Client: The target is a DUF5615 domain-containing protein from the Patescibacteria group, with this sequence: MIKFLADENIAFRVIETLREEKFNVLSIYEEKLSGLSDEKILRMAQRQKRIILTHDKDFGNLIHQPHQLHSGIILLRLKNQSPQNVINHLIPFLKKIKLDKIKNRLVVFQEGRIRII

The starting binder is a nanobody: QVQLVESGGALVQPGGSLRLSCAASGRFFAIATMRWYRQAPGKEREWVAYIDPEGDLILYEDSVKGRFTISRDDARNTVYLQMNSLKPEDTAVYYCAAAVARGVRPSIYWGQGTQVTVSS

Backbone model:
Amino acid sequence: MIKFLADENIAFRVIETLREEKFNVLSIYEEKLSGLSDEKILRMAQRQKRIILTHDKDFGNLIHQPHQLHSGIILLRLKNQSPQNVINHLIPFLKKIKLDKIKNRLVVFQEGRIRII
Amino acid sequence: QVQLVESGGALVQPGGSLRLSCAASGRFFAIATMRWYRQAPGKEREWVAYIDPEGDLILYEDSVKGRFTISRDDARNTVYLQMNSLKPEDTAVYYCAAAVARGVRPSIYWGQGTQVTVSS
Repeated sequence: MIKFLADENIAFRVIETLREEKFNVLSIYEEKLSGLSDEKILRMAQRQKRIILTHDKDFGNLIHQPHQLHSGIILLRLKNQSPQNVINHLIPFLKKIKLDKIKNRLVVFQEGRIRII
Repeated sequence: QVQLVESGGALVQPGGSLRLSCAASGRFFAIATMRWYRQAPGKEREWVAYIDPEGDLILYEDSVKGRFTISRDDARNTVYLQMNSLKPEDTAVYYCAAAVARGVRPSIYWGQGTQVTVSS
């Protein structure tokens, strides 16, 4: 089972849809953990083996630091950031992909393409 | 069923110390992430400290780091918050919380809170 940590800027509708599709999602907003720095979020997600779901490009910068561990990051860089557009791109990808292809990886969603780095 | 009971809140002078306790009932403590939150009058509840089930990952909100210490005693099913060098801005109701992963949504359980007042 793929487990996620959604940072505070992920719309509730996206989280609900992920849960309806049987994904385990910890929400920073629902847990009242807003105020955690990106570094603390990364440490928590790595410890719990959760893929971070975020709009914040600064997570990409953090994983380039020496000895930085993570369990995976999905970075949503869509021009249309509406919850429905996020759902339309994210859910089909997650239903097709095997966990071993994205664990410990940076996945970048942009219009017209998905990059796995 | 999960129950959390905080104790130890009091009126204290600036620079003073106070130790909060949170007793947990039920069988969840060994697998729970335990946390402290606080809520000042007219403000939203905010996270203060975090300790994972193993006690290996410990995190603090920046304004309390170095002054507050979270710890857990698994034998007594109790989590503590030692608060040193208290300041008036630490005045709040302090809540114990437990997060337990179940199914597709982690559940968070709250205590009733204990009042801490730091008065100059």

Where does it sit on the target?

Consultant: All structures and binding effects here are predictions from computer-built interfaces, not measurements. Numbering runs sequentially along each chain, with no antibody scheme.

The binder's R35, in CDR1, forms a salt bridge with target E31, while framework Y37 and W110 lie against target K32. Framework W47 and CDR2 residues Y50, L57 and L59 cover target L33, L36, K40, R43 and M44. Acidic CDR2 residues pair with target R47, and CDR3 reaches toward target R19 and V25.

Client: The first step is I108H. Is it a predicted upgrade over the starting binder?

Consultant: No, it's predicted to be a sideways move. In CDR3, I108 only grazes target E31, whereas histidine rests against it and forms a hydrogen bond. That bond may do little more than replace bonds to water. The starting binder remains the parent sequence.

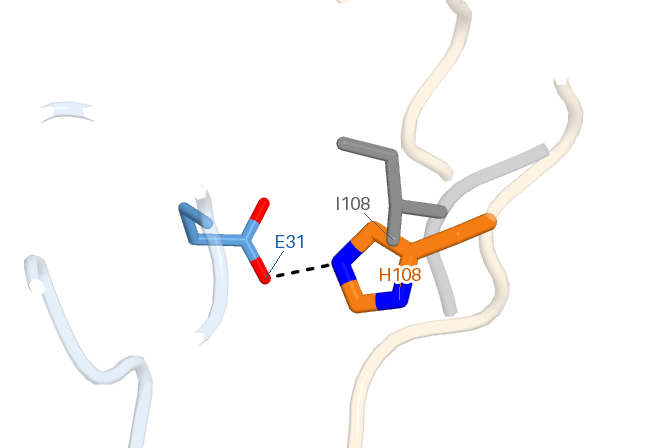
I108H beside target E31, with the old side chain gray, the new one orange and the target blue. These views use one predicted model apiece and draw its polar contacts as dashes; the text goes by what most predictions agree on, which may be fewer bonds.

Client: Could I108F cost the binder some of its modelled grip?

Consultant: No, the modelled grip tightens. Phenylalanine lies against both target E31 and K32, so its ring probably covers the carbon stems of these charged residues better than isoleucine can. Elsewhere, binder Y50 gains contact with target L33 and loses its hydrogen bond to target Q48. I108F joins the parent sequence.

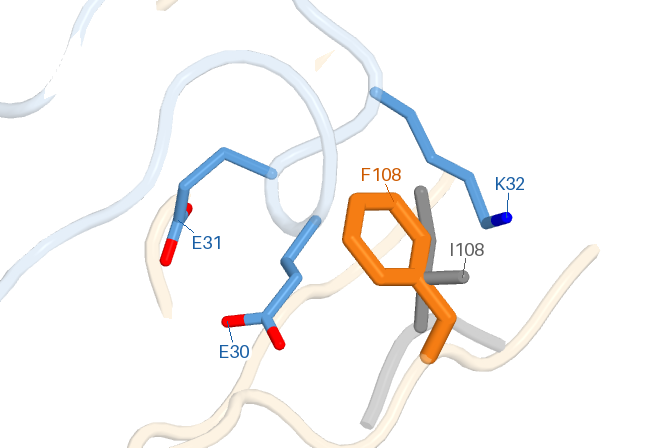
I108F with target E30, E31 and K32, the old binder overlaid on the new pose.

Client: Is L57T likely to hurt the predicted interaction?

Consultant: Yes, it's expected to hurt. In CDR2, both leucine and threonine touch target M44 and R47, but threonine is shorter and more polar, and probably covers them less well. Binder D56 also loses its salt bridge to target R47, and binder I58 its backbone hydrogen bond to target R43. L57 stays.

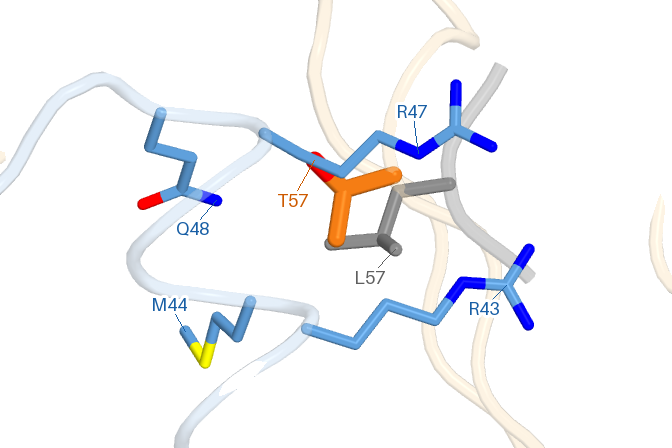
L57T with target R43, M44, R47 and Q48.

Client: Does the F108Y variant still hold on as well in the predictions?

Consultant: No, it's predicted to hold on far less well. Tyrosine hydrogen-bonds to target E31 but gives up phenylalanine's contact with target K32, and neighbouring hydrogen bonds rearrange. Accommodating the hydroxyl may pull the ring out of its best position. The parent sequence keeps F108.

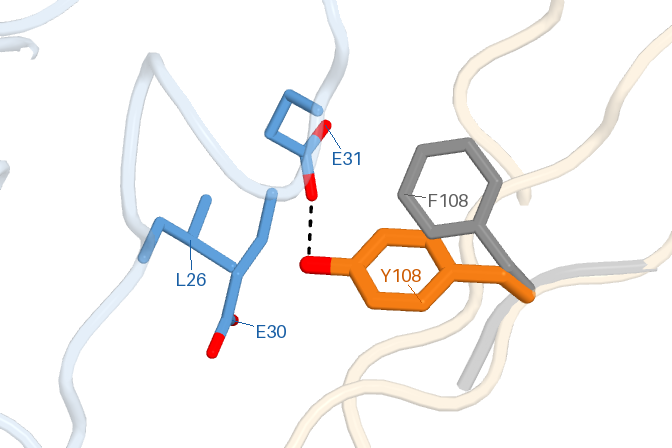
F108Y with target L26, E30 and E31, the old binder overlaid on the new pose.

Client: How would Y50W change the binder's computed engagement?

Consultant: It greatly weakens computed engagement. Y50 in CDR2 sits against target L33 and M44. With tryptophan there is no reliable model of the complex, so new contacts can't be read, though the double ring may be too bulky here. Y50 stays.

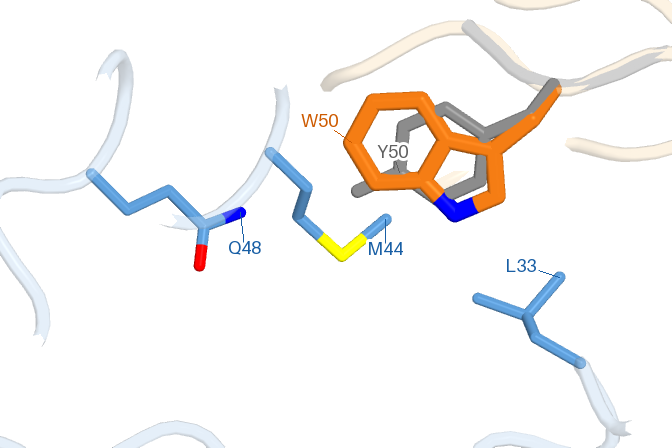
Y50W overlaid on the earlier design's pose, with target L33, M44 and Q48.

Client: Is it true that V104N would leave predicted binding unaffected?

Consultant: Yes, essentially unaffected in the prediction. Asparagine at this CDR3 position keeps valine's contact with target R19 and adds a hydrogen bond to the backbone of target V25, without apparent benefit. The swap isn't carried forward.

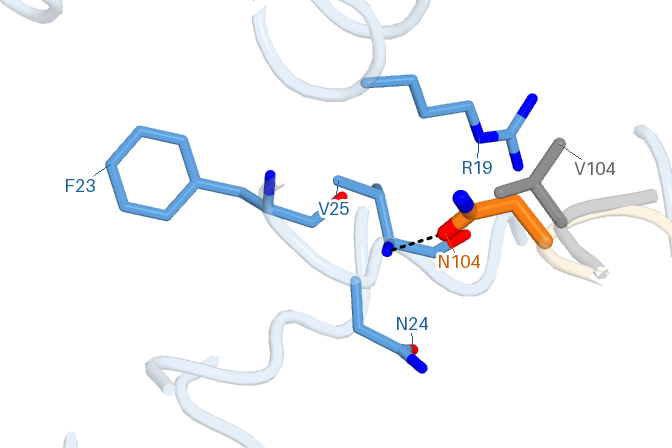
V104N with target R19, F23, N24 and V25.

Client: Is L57Y a predicted upgrade over the parent sequence?

Consultant: No, it's a large predicted downgrade. Leucine fits against target M44 and R47, while the tyrosine variant can't be placed with confidence. A long, rigid ring may not fit where the branched side chain does. L57 is retained.

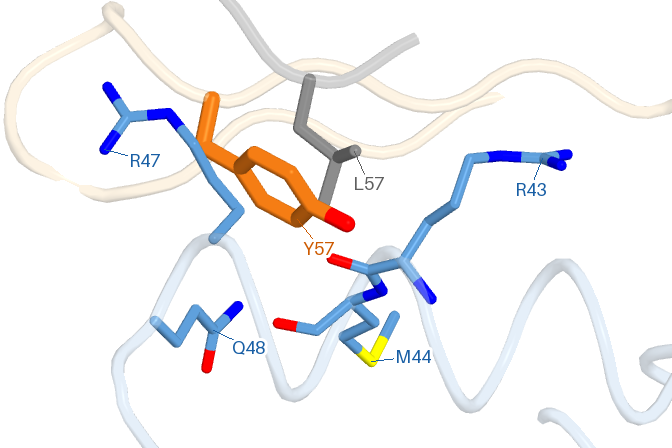
L57Y with target R43, M44, R47 and Q48.

Client: Could A101T loosen the modelled grip?

Consultant: No, the grip is predicted to tighten. A101 in CDR3 has no consistent target contact, and threonine just brushes target E31, while binder R35 loses contact with target L33. Those small changes don't readily explain the gain. A101T joins I108F in the parent sequence.

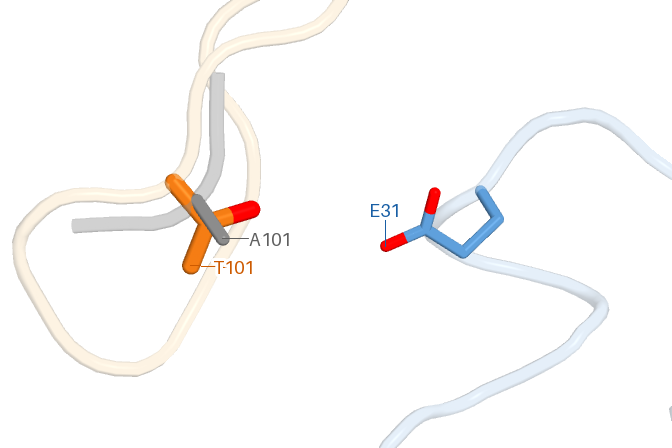
A101T beside target E31.

Client: Is the next step, D56N, expected to hurt the interaction?

Consultant: No, the predicted interaction stays about the same. In the parent sequence, D56 of CDR2 simply rests against target R47; N56 hydrogen-bonds to it through its backbone. The negative charge therefore seems dispensable in this setting, but removing it gains nothing, so D56 stays.

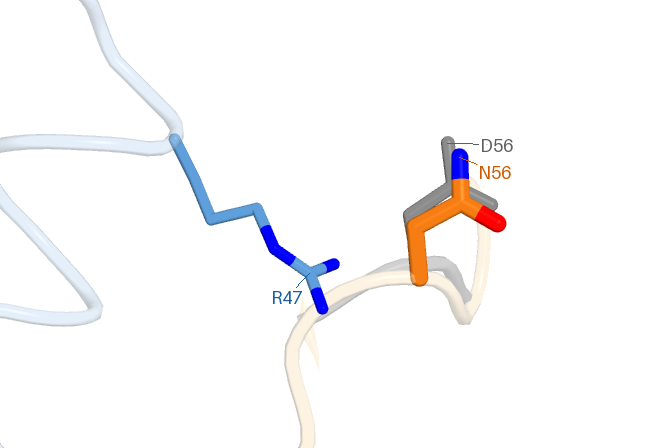
D56N beside target R47.

Client: Is the Y50L variant predicted to hold on as well as before?

Consultant: No, its predicted hold is far weaker. Tyrosine's contacts with target L33 and M44 give way to a complex with no dependable arrangement. Since both smaller leucine and larger tryptophan fare badly, this patch seems to need tyrosine's shape or hydroxyl as well as a hydrophobic surface. Y50 is kept.

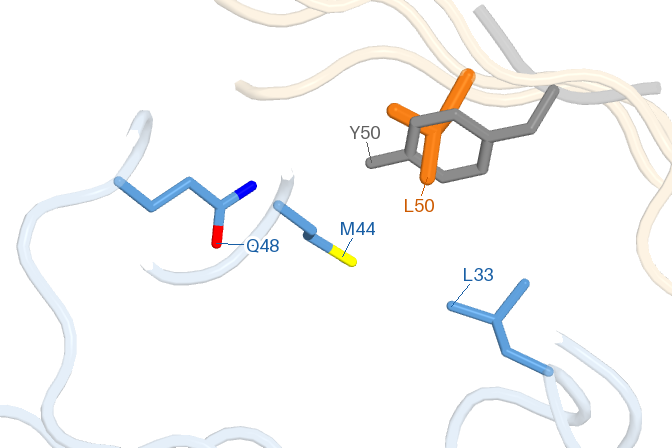
Y50L with target L33, M44 and Q48.

Client: How would R105Y change the modelled engagement?

Consultant: It sharply weakens modelled engagement. R105 in CDR3 lies against target F12 and E30 and forms a salt bridge with E30, despite sitting near the like charge of target R19. Tyrosine touches only R19, and binder P106 comes away from target E30 and E31. Those losses apparently outweigh any relief from repulsion. R105 stays.

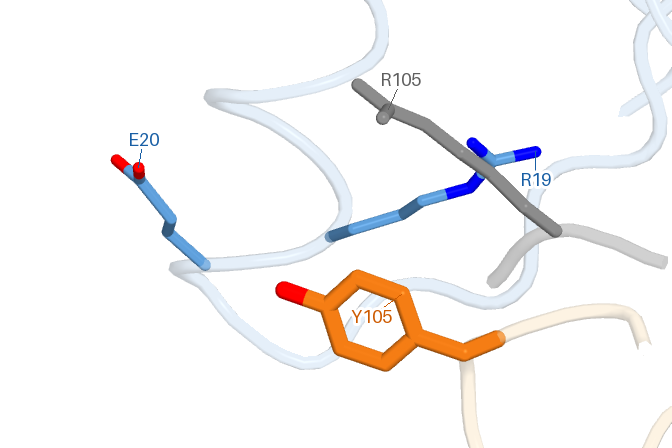
R105Y with target R19 and E20, the old binder overlaid on the new pose.

Client: Would T101S leave computed binding unaffected?

Consultant: Yes, computed binding is essentially unchanged. Serine hydrogen-bonds to target E31, which threonine only skims at this stage. Both carry a hydroxyl that alanine lacks, suggesting that this group matters more than threonine's methyl. The parent sequence keeps T101.

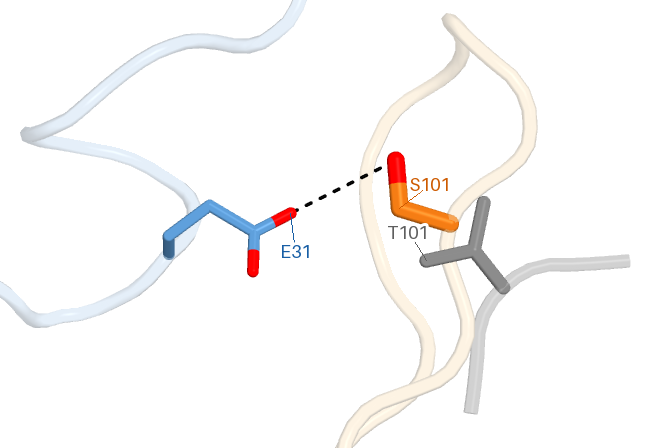
T101S beside target E31.

Client: Is V104Q an upgrade for predicted binding?

Consultant: No, the prediction is a sideways move. Valine touches target R19. Glutamine lies against target R19 and N24 and hydrogen-bonds to R19 and the backbone of target F23 and V25. The cost of immobilizing a flexible side chain and stripping its water may cancel those gains. The swap is set aside.

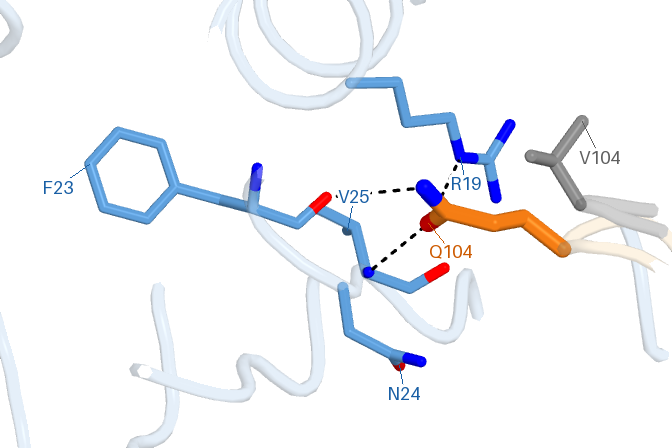
V104Q with target R19, F23, N24 and V25.

Client: Could L57D cost the binder some of its predicted grip?

Consultant: Yes, the predicted grip loosens greatly. Leucine rests on target M44, and the aspartate variant has no trustworthy placement. Despite the target arginines nearby, a short, charged side chain is probably a poor cover for methionine. L57 stays.

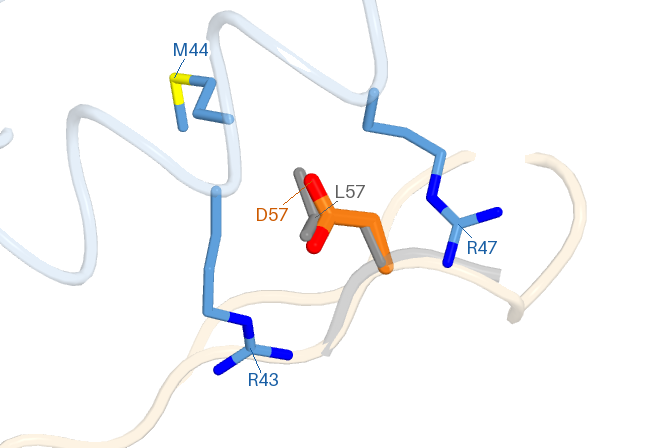
L57D overlaid on the earlier design's pose, with target R43, M44 and R47.

Client: Is L59Q likely to hurt the modelled interaction?

Consultant: Yes, it's predicted to hurt badly. L59 in CDR2 lies along target K40, presumably on the lysine's hydrocarbon stem. Glutamine yields no convincing complex, so I can only infer that its polar amide is a poor substitute for that nonpolar surface. L59 is retained.

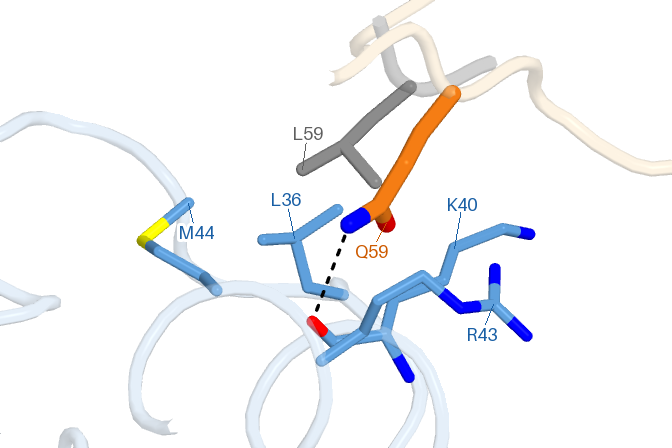
L59Q with target L36, K40, R43 and M44.

Client: Does the V104G variant still hold on as well in the model?

Consultant: Yes, and it's predicted to hold even better. Valine's packing against target R19 gives way to a hydrogen bond from the glycine backbone. Binder R105 loses its contacts with target F12 and E30, but binder D52 and E54 gain salt bridges to target R47, and binder L57 reaches target R43. Glycine's flexibility may let the whole binder settle differently. V104G enters the parent sequence.

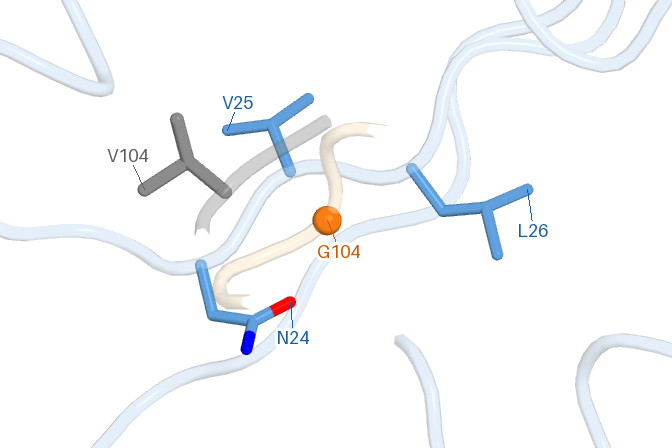
V104G with target N24, V25 and L26, the old binder overlaid on the new pose.

Client: How would F108R change predicted engagement?

Consultant: It weakens predicted engagement severely. Phenylalanine spans target E31 and K32, whereas arginine leaves the binder's position uncertain. It could in principle pair with E31, but it removes the ring and may put a positive charge beside K32. F108 stays.

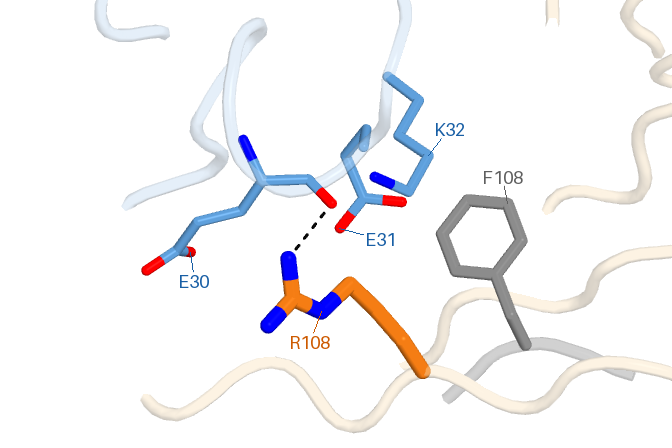
F108R with target E30, E31 and K32.

Client: Is it true that L59Y would leave modelled binding unaffected?

Consultant: No, binding is predicted to drop. Tyrosine keeps leucine's contacts with target L36 and K40, reaches target M44 and hydrogen-bonds to the K40 backbone. However, binder W47 loses contact with K40, and binder I58 loses its backbone hydrogen bond to target R43. The larger ring seems to gain contacts at its neighbours' expense. L59 is kept.

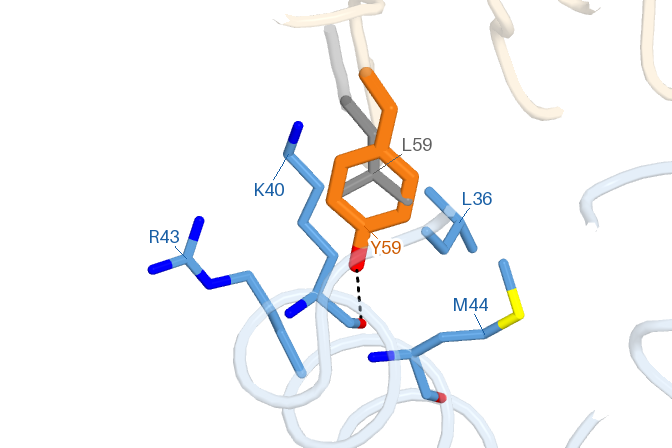
L59Y with target L36, K40, R43 and M44.

Client: Is S107K a predicted upgrade over the parent sequence?

Consultant: No, it's computed to be a sideways move. Neither serine nor lysine makes lasting contact with the target from this CDR3 position, which probably explains the indifference. S107 stays.

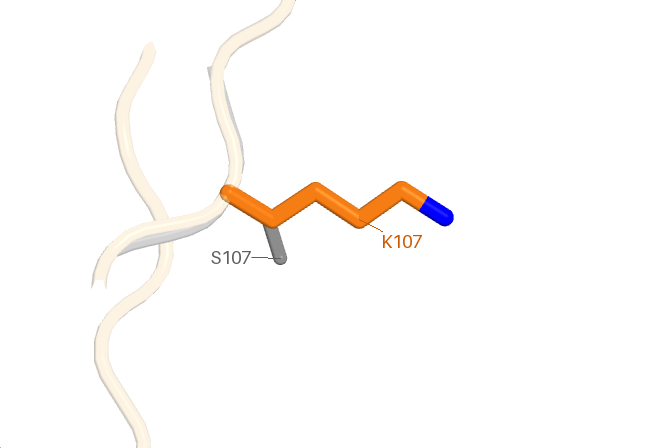
S107K, with no target residue close enough to be drawn.

Client: Which design ranks highest overall?

Consultant: I108F+A101T+V104G, which is predicted to bind far better than the start and has a confidently modelled interface. Its sequence is: QVQLVESGGALVQPGGSLRLSCAASGRFFAIATMRWYRQAPGKEREWVAYIDPEGDLILYEDSVKGRFTISRDDARNTVYLQMNSLKPEDTAVYYCAAAVTRGGRPSFYWGQGTQVTVSS

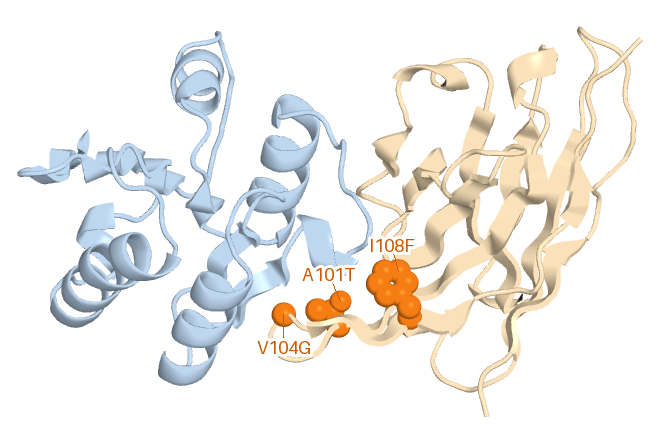
The final complex, with the target pale blue, the binder pale orange and the side chains changed by I108F+A101T+V104G as orange spheres.

Client: What does this target want from a binder?

Consultant: The predictions favor closely fitted hydrophobic packing surrounded by complementary charges. On the binder, that means F108 against target E31 and K32, Y50 against target L33 and M44, and leucines at 57 and 59 along the target surface from L36 to R47. Every replacement tried at 50, 57 and 59 lowers predicted binding, and at 108 even an added hydroxyl is costly.

In CDR3, they also favor a small hydroxyl-bearing residue at 101, where threonine hydrogen-bonds to target E31 in the final model, glycine at 104, and arginine over tyrosine at 105, where it ends up paired with target E16. The other salt bridges join binder R35 to target E31, binder D62 to target K40, and binder D52, E54 and D56 to target R47. Of these, only D56 is varied, and it tolerates asparagine.

The predictions argue against putting polar, charged or bulkier side chains at the fitted packing positions. They also caution against choosing a swap for its extra hydrogen bonds alone, since I108H, V104N and V104Q all add them without improving predicted binding.